# Nanobody mutations against an ACT domain-containing protein

The target is an ACT domain-containing protein from Alphaproteobacteria.

Target sequence: MSAASENRQKPGAMFSGLSPELRPEAYVFCTTPSASPVGDRIGRAIAIFREDEGLTLVLRVEDAVEYGFDTSLPMARIVLNVFSALNGVGLTAAVAAALAEANIPCNVIAAYHHDHLFVPAHLGPQALALLVALQQQAEGEG

Starting nanobody, numbered sequentially: DVQLQESGGGLVQAGGSLRLSCAASGSTLSSMLVGWWRQAPGKEREFVARINPDGDTALADSVKGRFTISIDSAENTLALQMNRLKPEDTAVYYCFAVGYGSYWGQGTQVTVSS

Folding the sequences together gives this model.
Amino acid sequence: MSAASENRQKPGAMFSGLSPELRPEAYVFCTTPSASPVGDRIGRAIAIFREDEGLTLVLRVEDAVEYGFDTSLPMARIVLNVFSALNGVGLTAAVAAALAEANIPCNVIAAYHHDHLFVPAHLGPQALALLVALQQQAEGEG
Amino acid sequence: DVQLQESGGGLVQAGGSLRLSCAASGSTLSSMLVGWWRQAPGKEREFVARINPDGDTALADSVKGRFTISIDSAENTLALQMNRLKPEDTAVYYCFAVGYGSYWGQGTQVTVSS
């Protein structure tokens, strides 16, 4: 407990216990520009964000296809199974920075229980391998 | 790279049947989300049918009970069986696949005469 808490401030220590999981589904980020009757579409979205331009929906590709949304940029989802802290410091930034150094675009949804990374679908396996390696390095260094 | 090629389009009388086929190269169709869209002149494209990698299917309400979608894994082809065709089914039909990327075929014309 004490050693893990102290390690959260080192660049690599944040990756200890990260436990990344690549989900098999593909997702797209969609928008609907109005408060139209999209009630069942909201129920299928895994994330919803209200913007000034409209409502952002993160949908599984099969749902987006059925609803007529653009599916040209499919994303893979990696779940960080370490528990998220909404007021925690540094983990999300460290993950995003590591992916950026590897030239992997990343959208992050820092949810109540876990952080969720969305990367281009073709880069999902590479992103997973990177995060697993970073965790192994952090855990081996001790 | 994934390439998709449709075939089987043509002219058919209302009430008739037509089978569209989509051959894929560069990836295995059963590992992707695959399906069919259609677009009639002057209209936006319309979802017709899809199959998930786990085999789950969905069809648009306008074609349920008349159309059937399937994959032949041995031939790596996607099929759309269209029965009891109506003039409203007239459109260019596009095969699509979504996996690591998003791919479309060139389209095949289906014309249903009354």

All structures and changes in binding here come from computation, not from measurement.

## Step 1: Ser102Val

Ser102, in the nanobody's CDR3, rests against Ser72 in a target loop. Swapping it for valine is predicted to destabilize the complex severely, and no reliable binding pose emerges. Valine is branched and has no hydroxyl, so this spot may need something small and polar. The starting design remains the baseline.

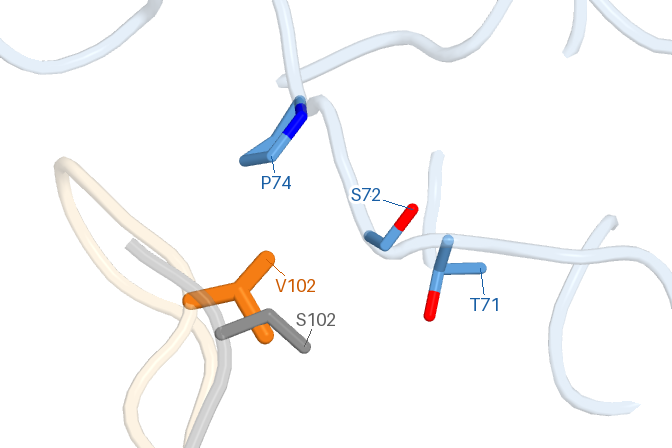
Ser102Val near target Thr71, Ser72 and Pro74, with the old side chain gray, the new one orange and target residues blue. Throughout, dashed lines are the polar contacts of just the one model drawn; only those that persist from model to model count as bonds in the text.

## Step 2: Arg50Tyr + Ser102His

Arg50 in CDR2 lies against Glu62 and forms a salt bridge with Glu66, both on a target helix, while Ser102 contacts target Ser72. The pair gives a large predicted loss, with no dependable pose. Tyrosine gives up the charge pairing and histidine may crowd the loop, but their effects can't be separated.

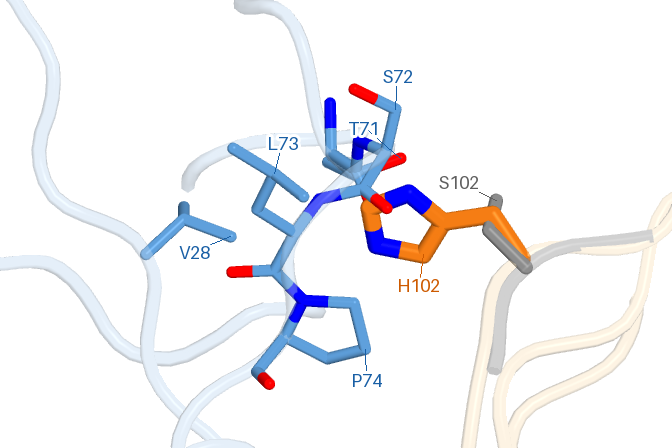
Ser102His, overlaid on the earlier pose, with target Thr71, Ser72, Leu73 and Pro74.

## Step 3: Gly101Phe

Gly101 in CDR3 only grazes target Pro74. With phenylalanine there, predicted affinity increases, and this becomes the baseline. The new ring sits against target His122, probably covering surface that glycine, with no side chain, leaves bare. Elsewhere, the nanobody's Arg50 stops leaning on Glu62.

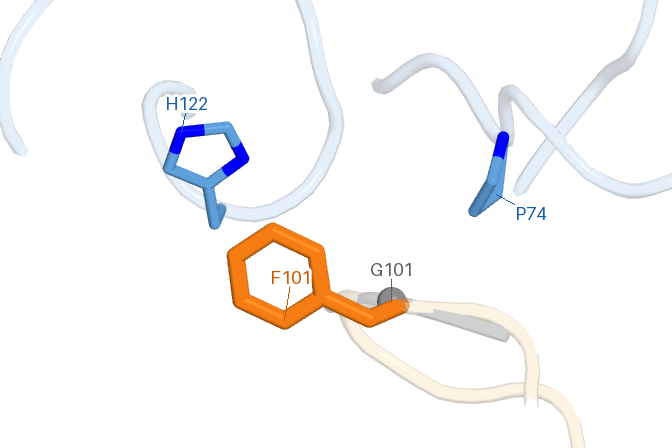
Gly101Phe with target Pro74 and His122.

## Step 4: Ala58Val + Phe101Arg

Ala58 in CDR2 brushes target Glu66, and Phe101 contacts target His122. Predicted affinity decreases sharply, and the binding pose becomes uncertain. Trading the aromatic ring for a flexible, charged chain is a plausible cause, though the branched valine could also contribute.

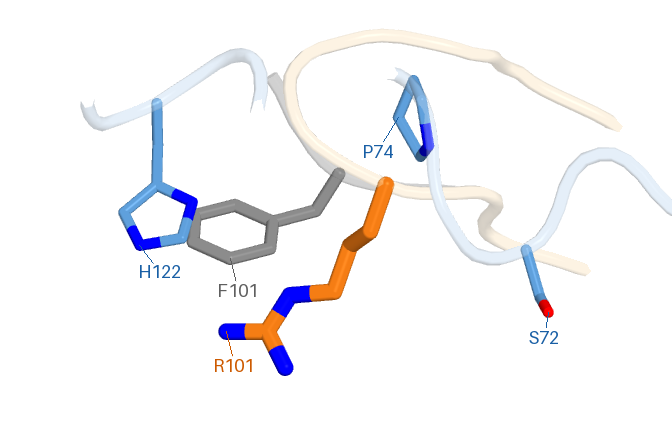
Phe101Arg, overlaid on the earlier pose, with target Ser72, Pro74 and His122.

## Step 5: Phe101His

Here the phenyl ring against target His122 becomes a smaller, polar ring. The result is a large predicted loss. His101 still touches His122, so the contacts alone don't explain it. The position may depend on phenylalanine's hydrophobic surface, with histidine costing more to strip of water.

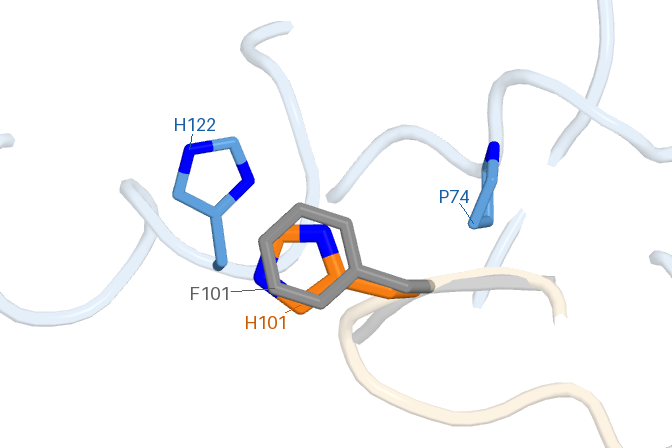
Phe101His with target Pro74 and His122.

## Step 6: Arg50Lys

In the baseline, Arg50 makes a salt bridge with target Glu66. Lysine is predicted to destabilize the complex, so arginine stays. Lys50 keeps the bridge and also lies against Glu66, which suggests that positive charge isn't the whole story. Arginine's longer reach and broad guanidinium group may suit the acidic helix better.

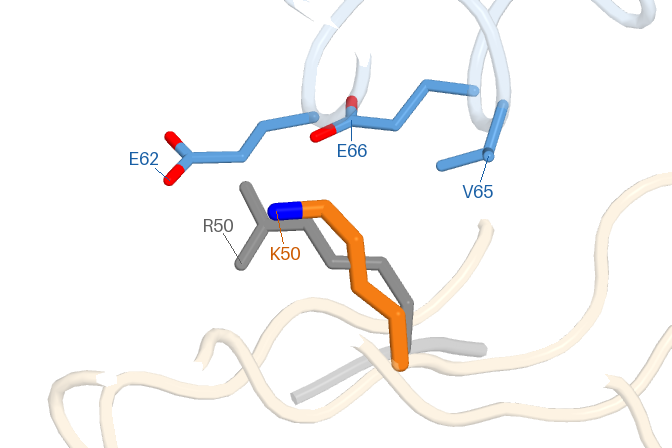
Arg50Lys with target Glu62, Val65 and Glu66.

## Step 7: Tyr100Thr

Tyr100 in CDR3 sits on Ala121 and His122 of a target helix. Predicted affinity decreases with threonine. Both contacts survive, but such a short side chain probably covers less of them than the aromatic ring does.

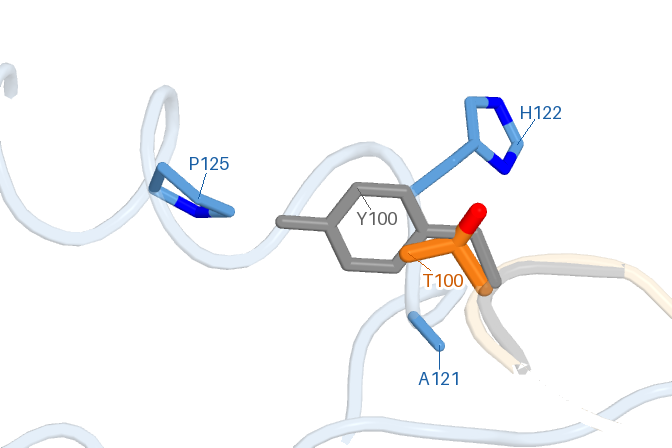
Tyr100Thr with target Ala121, His122 and Pro125.

## Step 8: Leu33Val + Asp54Ser

Leu33 in CDR1 contacts target Val61 and Glu62, while Asp54 in CDR2 has no lasting contact with the target. Together the mutations are predicted to stabilize the complex, and both join Phe101 in the baseline.

Val33 keeps the same partners, and Ser54 still makes no consistent contact. The nanobody's Arg50 now lies against Glu62 again and hydrogen bonds to its backbone, though it also comes near the like-charged target Arg44. Ser102 loses a hydrogen bond that the previous baseline makes to the backbone of target Thr71. The smaller valine may let the helix settle closer, and removing aspartate may ease repulsion from an acidic surface, but neither mutation is tested alone.

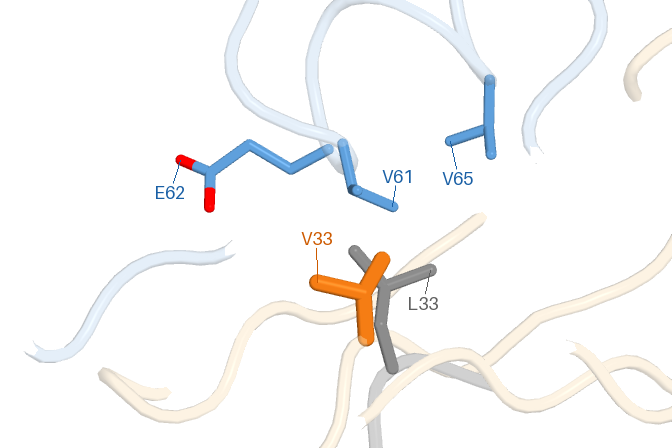
Leu33Val with target Val61, Glu62 and Val65.

## Step 9: Phe96Tyr + Gly99His

Both positions are in CDR3: Phe96 rests on target Val65, and Gly99 skims target Ala26, Pro74 and Ala121. This combination brings a large predicted loss. Tyr96 still meets Val65, and His99 only grazes Pro74 and Ala121, so the contacts say little about why. A hydroxyl may be unwelcome in the hydrophobic patch, or the loop may need glycine's flexibility.

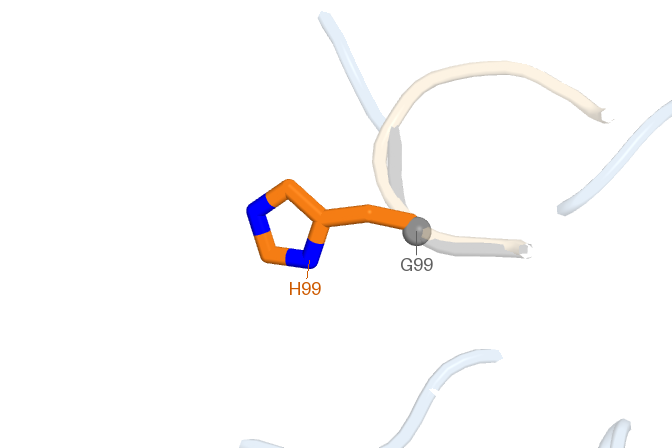
Gly99His, with no target residue close enough to be drawn.

## Step 10: Ala58Lys

By now Ala58 sits against target Glu66. Lysine leaves predicted affinity essentially unchanged, and the baseline keeps alanine. Lys58 holds that contact and adds a salt bridge to Glu66, but it also approaches target Arg44. Attraction and repulsion may roughly cancel.

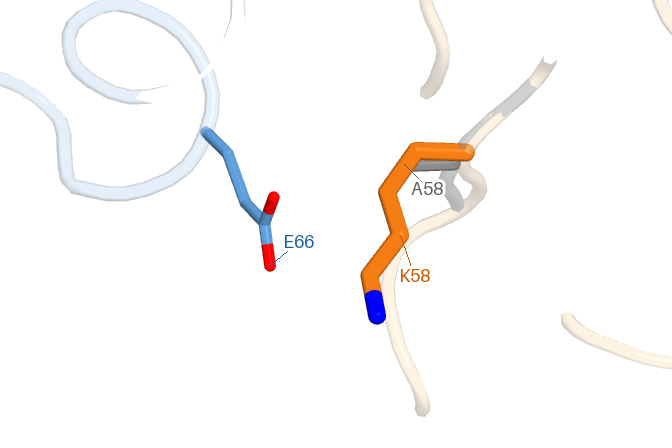
Ala58Lys with target Glu66.

## Step 11: Ala58Leu

The same alanine beside target Glu66 now becomes leucine. This is predicted to destabilize the complex. Leu58 still contacts Glu66, but the nanobody's Arg50 loses its salt bridge to that residue and is no longer near target Arg44. Branched, nonpolar bulk may disturb the charge pair while offering none of its own, unlike lysine.

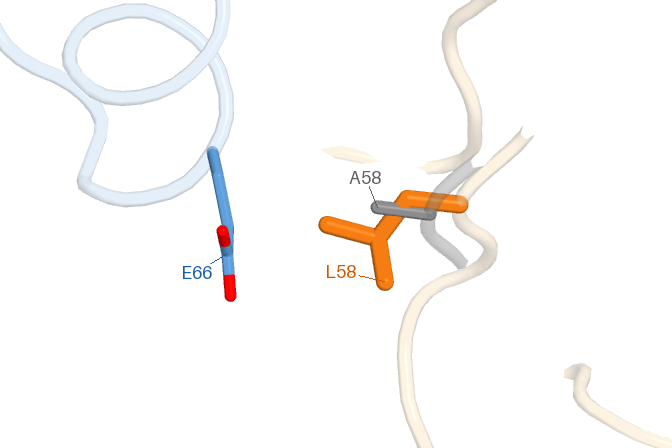
Ala58Leu with target Glu66.

## Step 12: Ala58Phe + Gly99Arg

Ala58 contacts target Glu66, and Gly99 lightly touches target Ala26, Pro74 and Ala121. Enlarging both makes predicted affinity decrease steeply, leaving no trustworthy pose. Phenylalanine could disturb the area around Glu66, as leucine seems to, and arginine could distort CDR3. Either might be responsible.

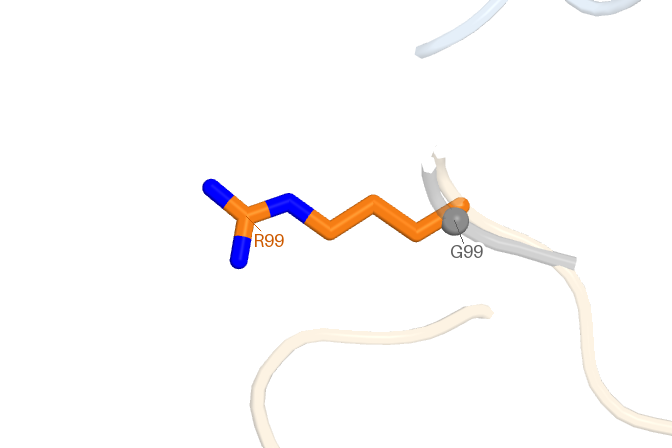
Gly99Arg, with no target residue near enough to appear.

## Step 13: Ser102Asn

Ser102, still against target Ser72, is replaced by a somewhat larger polar residue. A large predicted loss follows, and the nanobody has no well-defined placement. Since valine fares similarly, polarity alone seems insufficient. Serine's small size probably matters beside this loop.

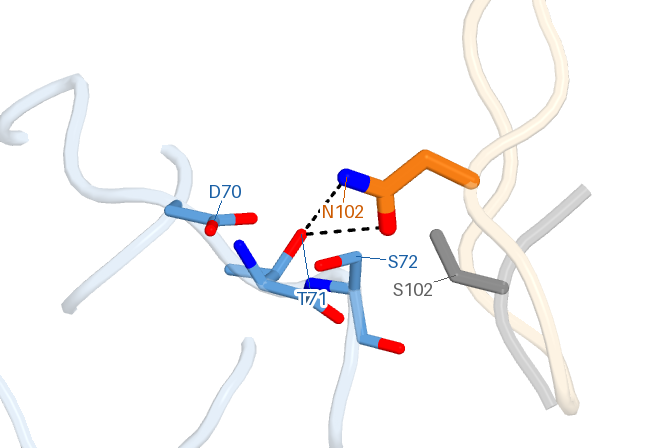
Ser102Asn with target Asp70, Thr71 and Ser72.

## Step 14: Val33Tyr + Tyr100Met

Val33 lies against target Val61 and Glu62, and Tyr100 against target Ala121 and His122. These mutations are predicted to destabilize the complex strongly, with no credible pose. Tyrosine may be too large for a site that accommodates leucine and valine, and methionine removes a ring whose replacement by threonine is also unfavorable. Their shares are unknown.

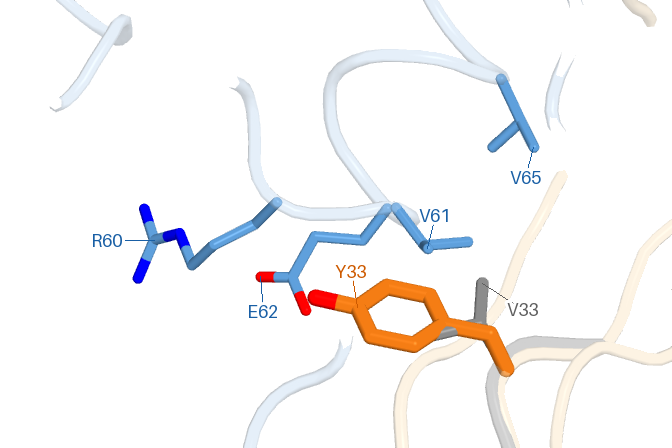
Val33Tyr, overlaid on the earlier pose, with target Arg60, Val61, Glu62 and Val65.

## Step 15: Arg50Asn + Phe96Leu

Arg50 now bridges to target Glu66, hydrogen bonds to the Glu62 backbone, touches Glu62 and Val65, and sits near Arg44. Phe96 also rests on Val65. With both shortened, predicted affinity decreases greatly and the pose is unresolved. Asparagine lacks arginine's charge and reach, and leucine offers less surface than phenylalanine, so the hold on this helix may weaken in two places.

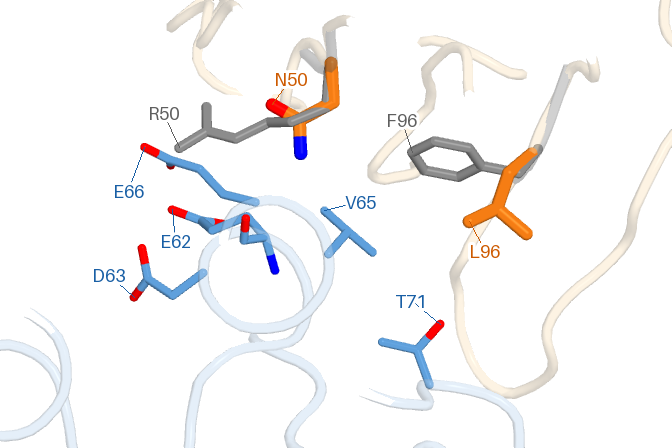
Arg50Asn + Phe96Leu, overlaid on the earlier pose, with target Glu62, Asp63, Val65, Glu66 and Thr71.

## Step 16: Phe101Trp + Ser102Asn

These CDR3 neighbors contact target His122 and Ser72, respectively. Changing both produces a large predicted loss and no reliable pose. Ser102Asn does that by itself, so this step shows only that tryptophan doesn't rescue it.

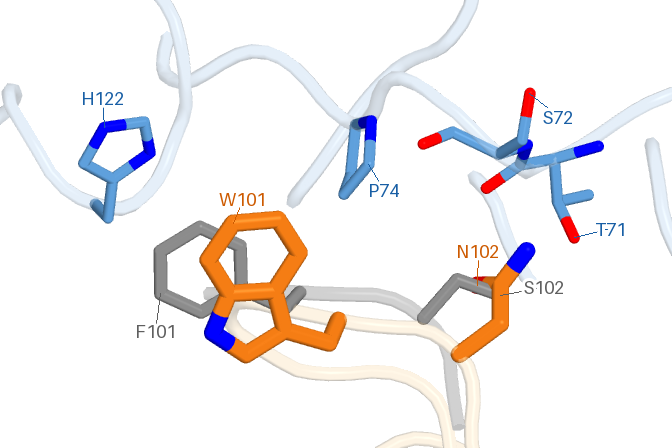
Phe101Trp + Ser102Asn with target Thr71, Ser72, Pro74 and His122.

## The best design and what the predictions favor

The best design is the baseline from step 8, carrying Leu33Val + Asp54Ser + Gly101Phe. It shows a large predicted gain over the start, and its interface is modelled with confidence.

Final sequence: DVQLQESGGGLVQAGGSLRLSCAASGSTLSSMVVGWWRQAPGKEREFVARINPSGDTALADSVKGRFTISIDSAENTLALQMNRLKPEDTAVYYCFAVGYFSYWGQGTQVTVSS

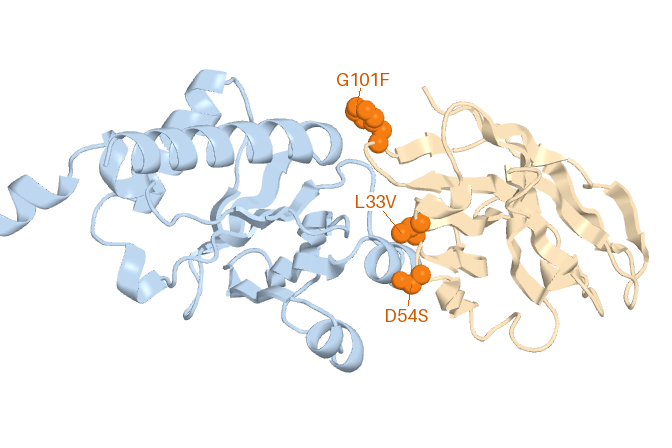
The final complex, with the target pale blue, the nanobody pale orange and the mutated side chains as orange spheres.

On the target helix running from Val61 to Glu66, the predictions favor hydrophobic cover combined with polar pairing. The nanobody's Trp37, Phe47 and Phe96 surround Val65, while Val33 and Val98 meet Val61, with Val98 also reaching Pro74. Arg50 pairs with Glu66 and is preferred over lysine, and Asn52 hydrogen bonds to Glu62. Trp37, Phe47, Asn52 and Val98 are never mutated, so their roles rest on the modelled structure alone. Valine at nanobody position 33 and serine at 54 are supported only as a pair.

Around target Ala121 and His122, the predictions favor large aromatic side chains, namely Tyr100 and Phe101. Beside target Ser72, they favor the small Ser102 over each alternative tried.

The nanobody changes to avoid are larger residues at 102, histidine at 101, threonine at 100 and nonpolar bulk such as leucine at 58. Lysine at 58 is tolerated, but its extra salt bridge brings no predicted gain. Keeping Phe96 and Gly99 is the cautious choice, although both are changed only alongside other mutations.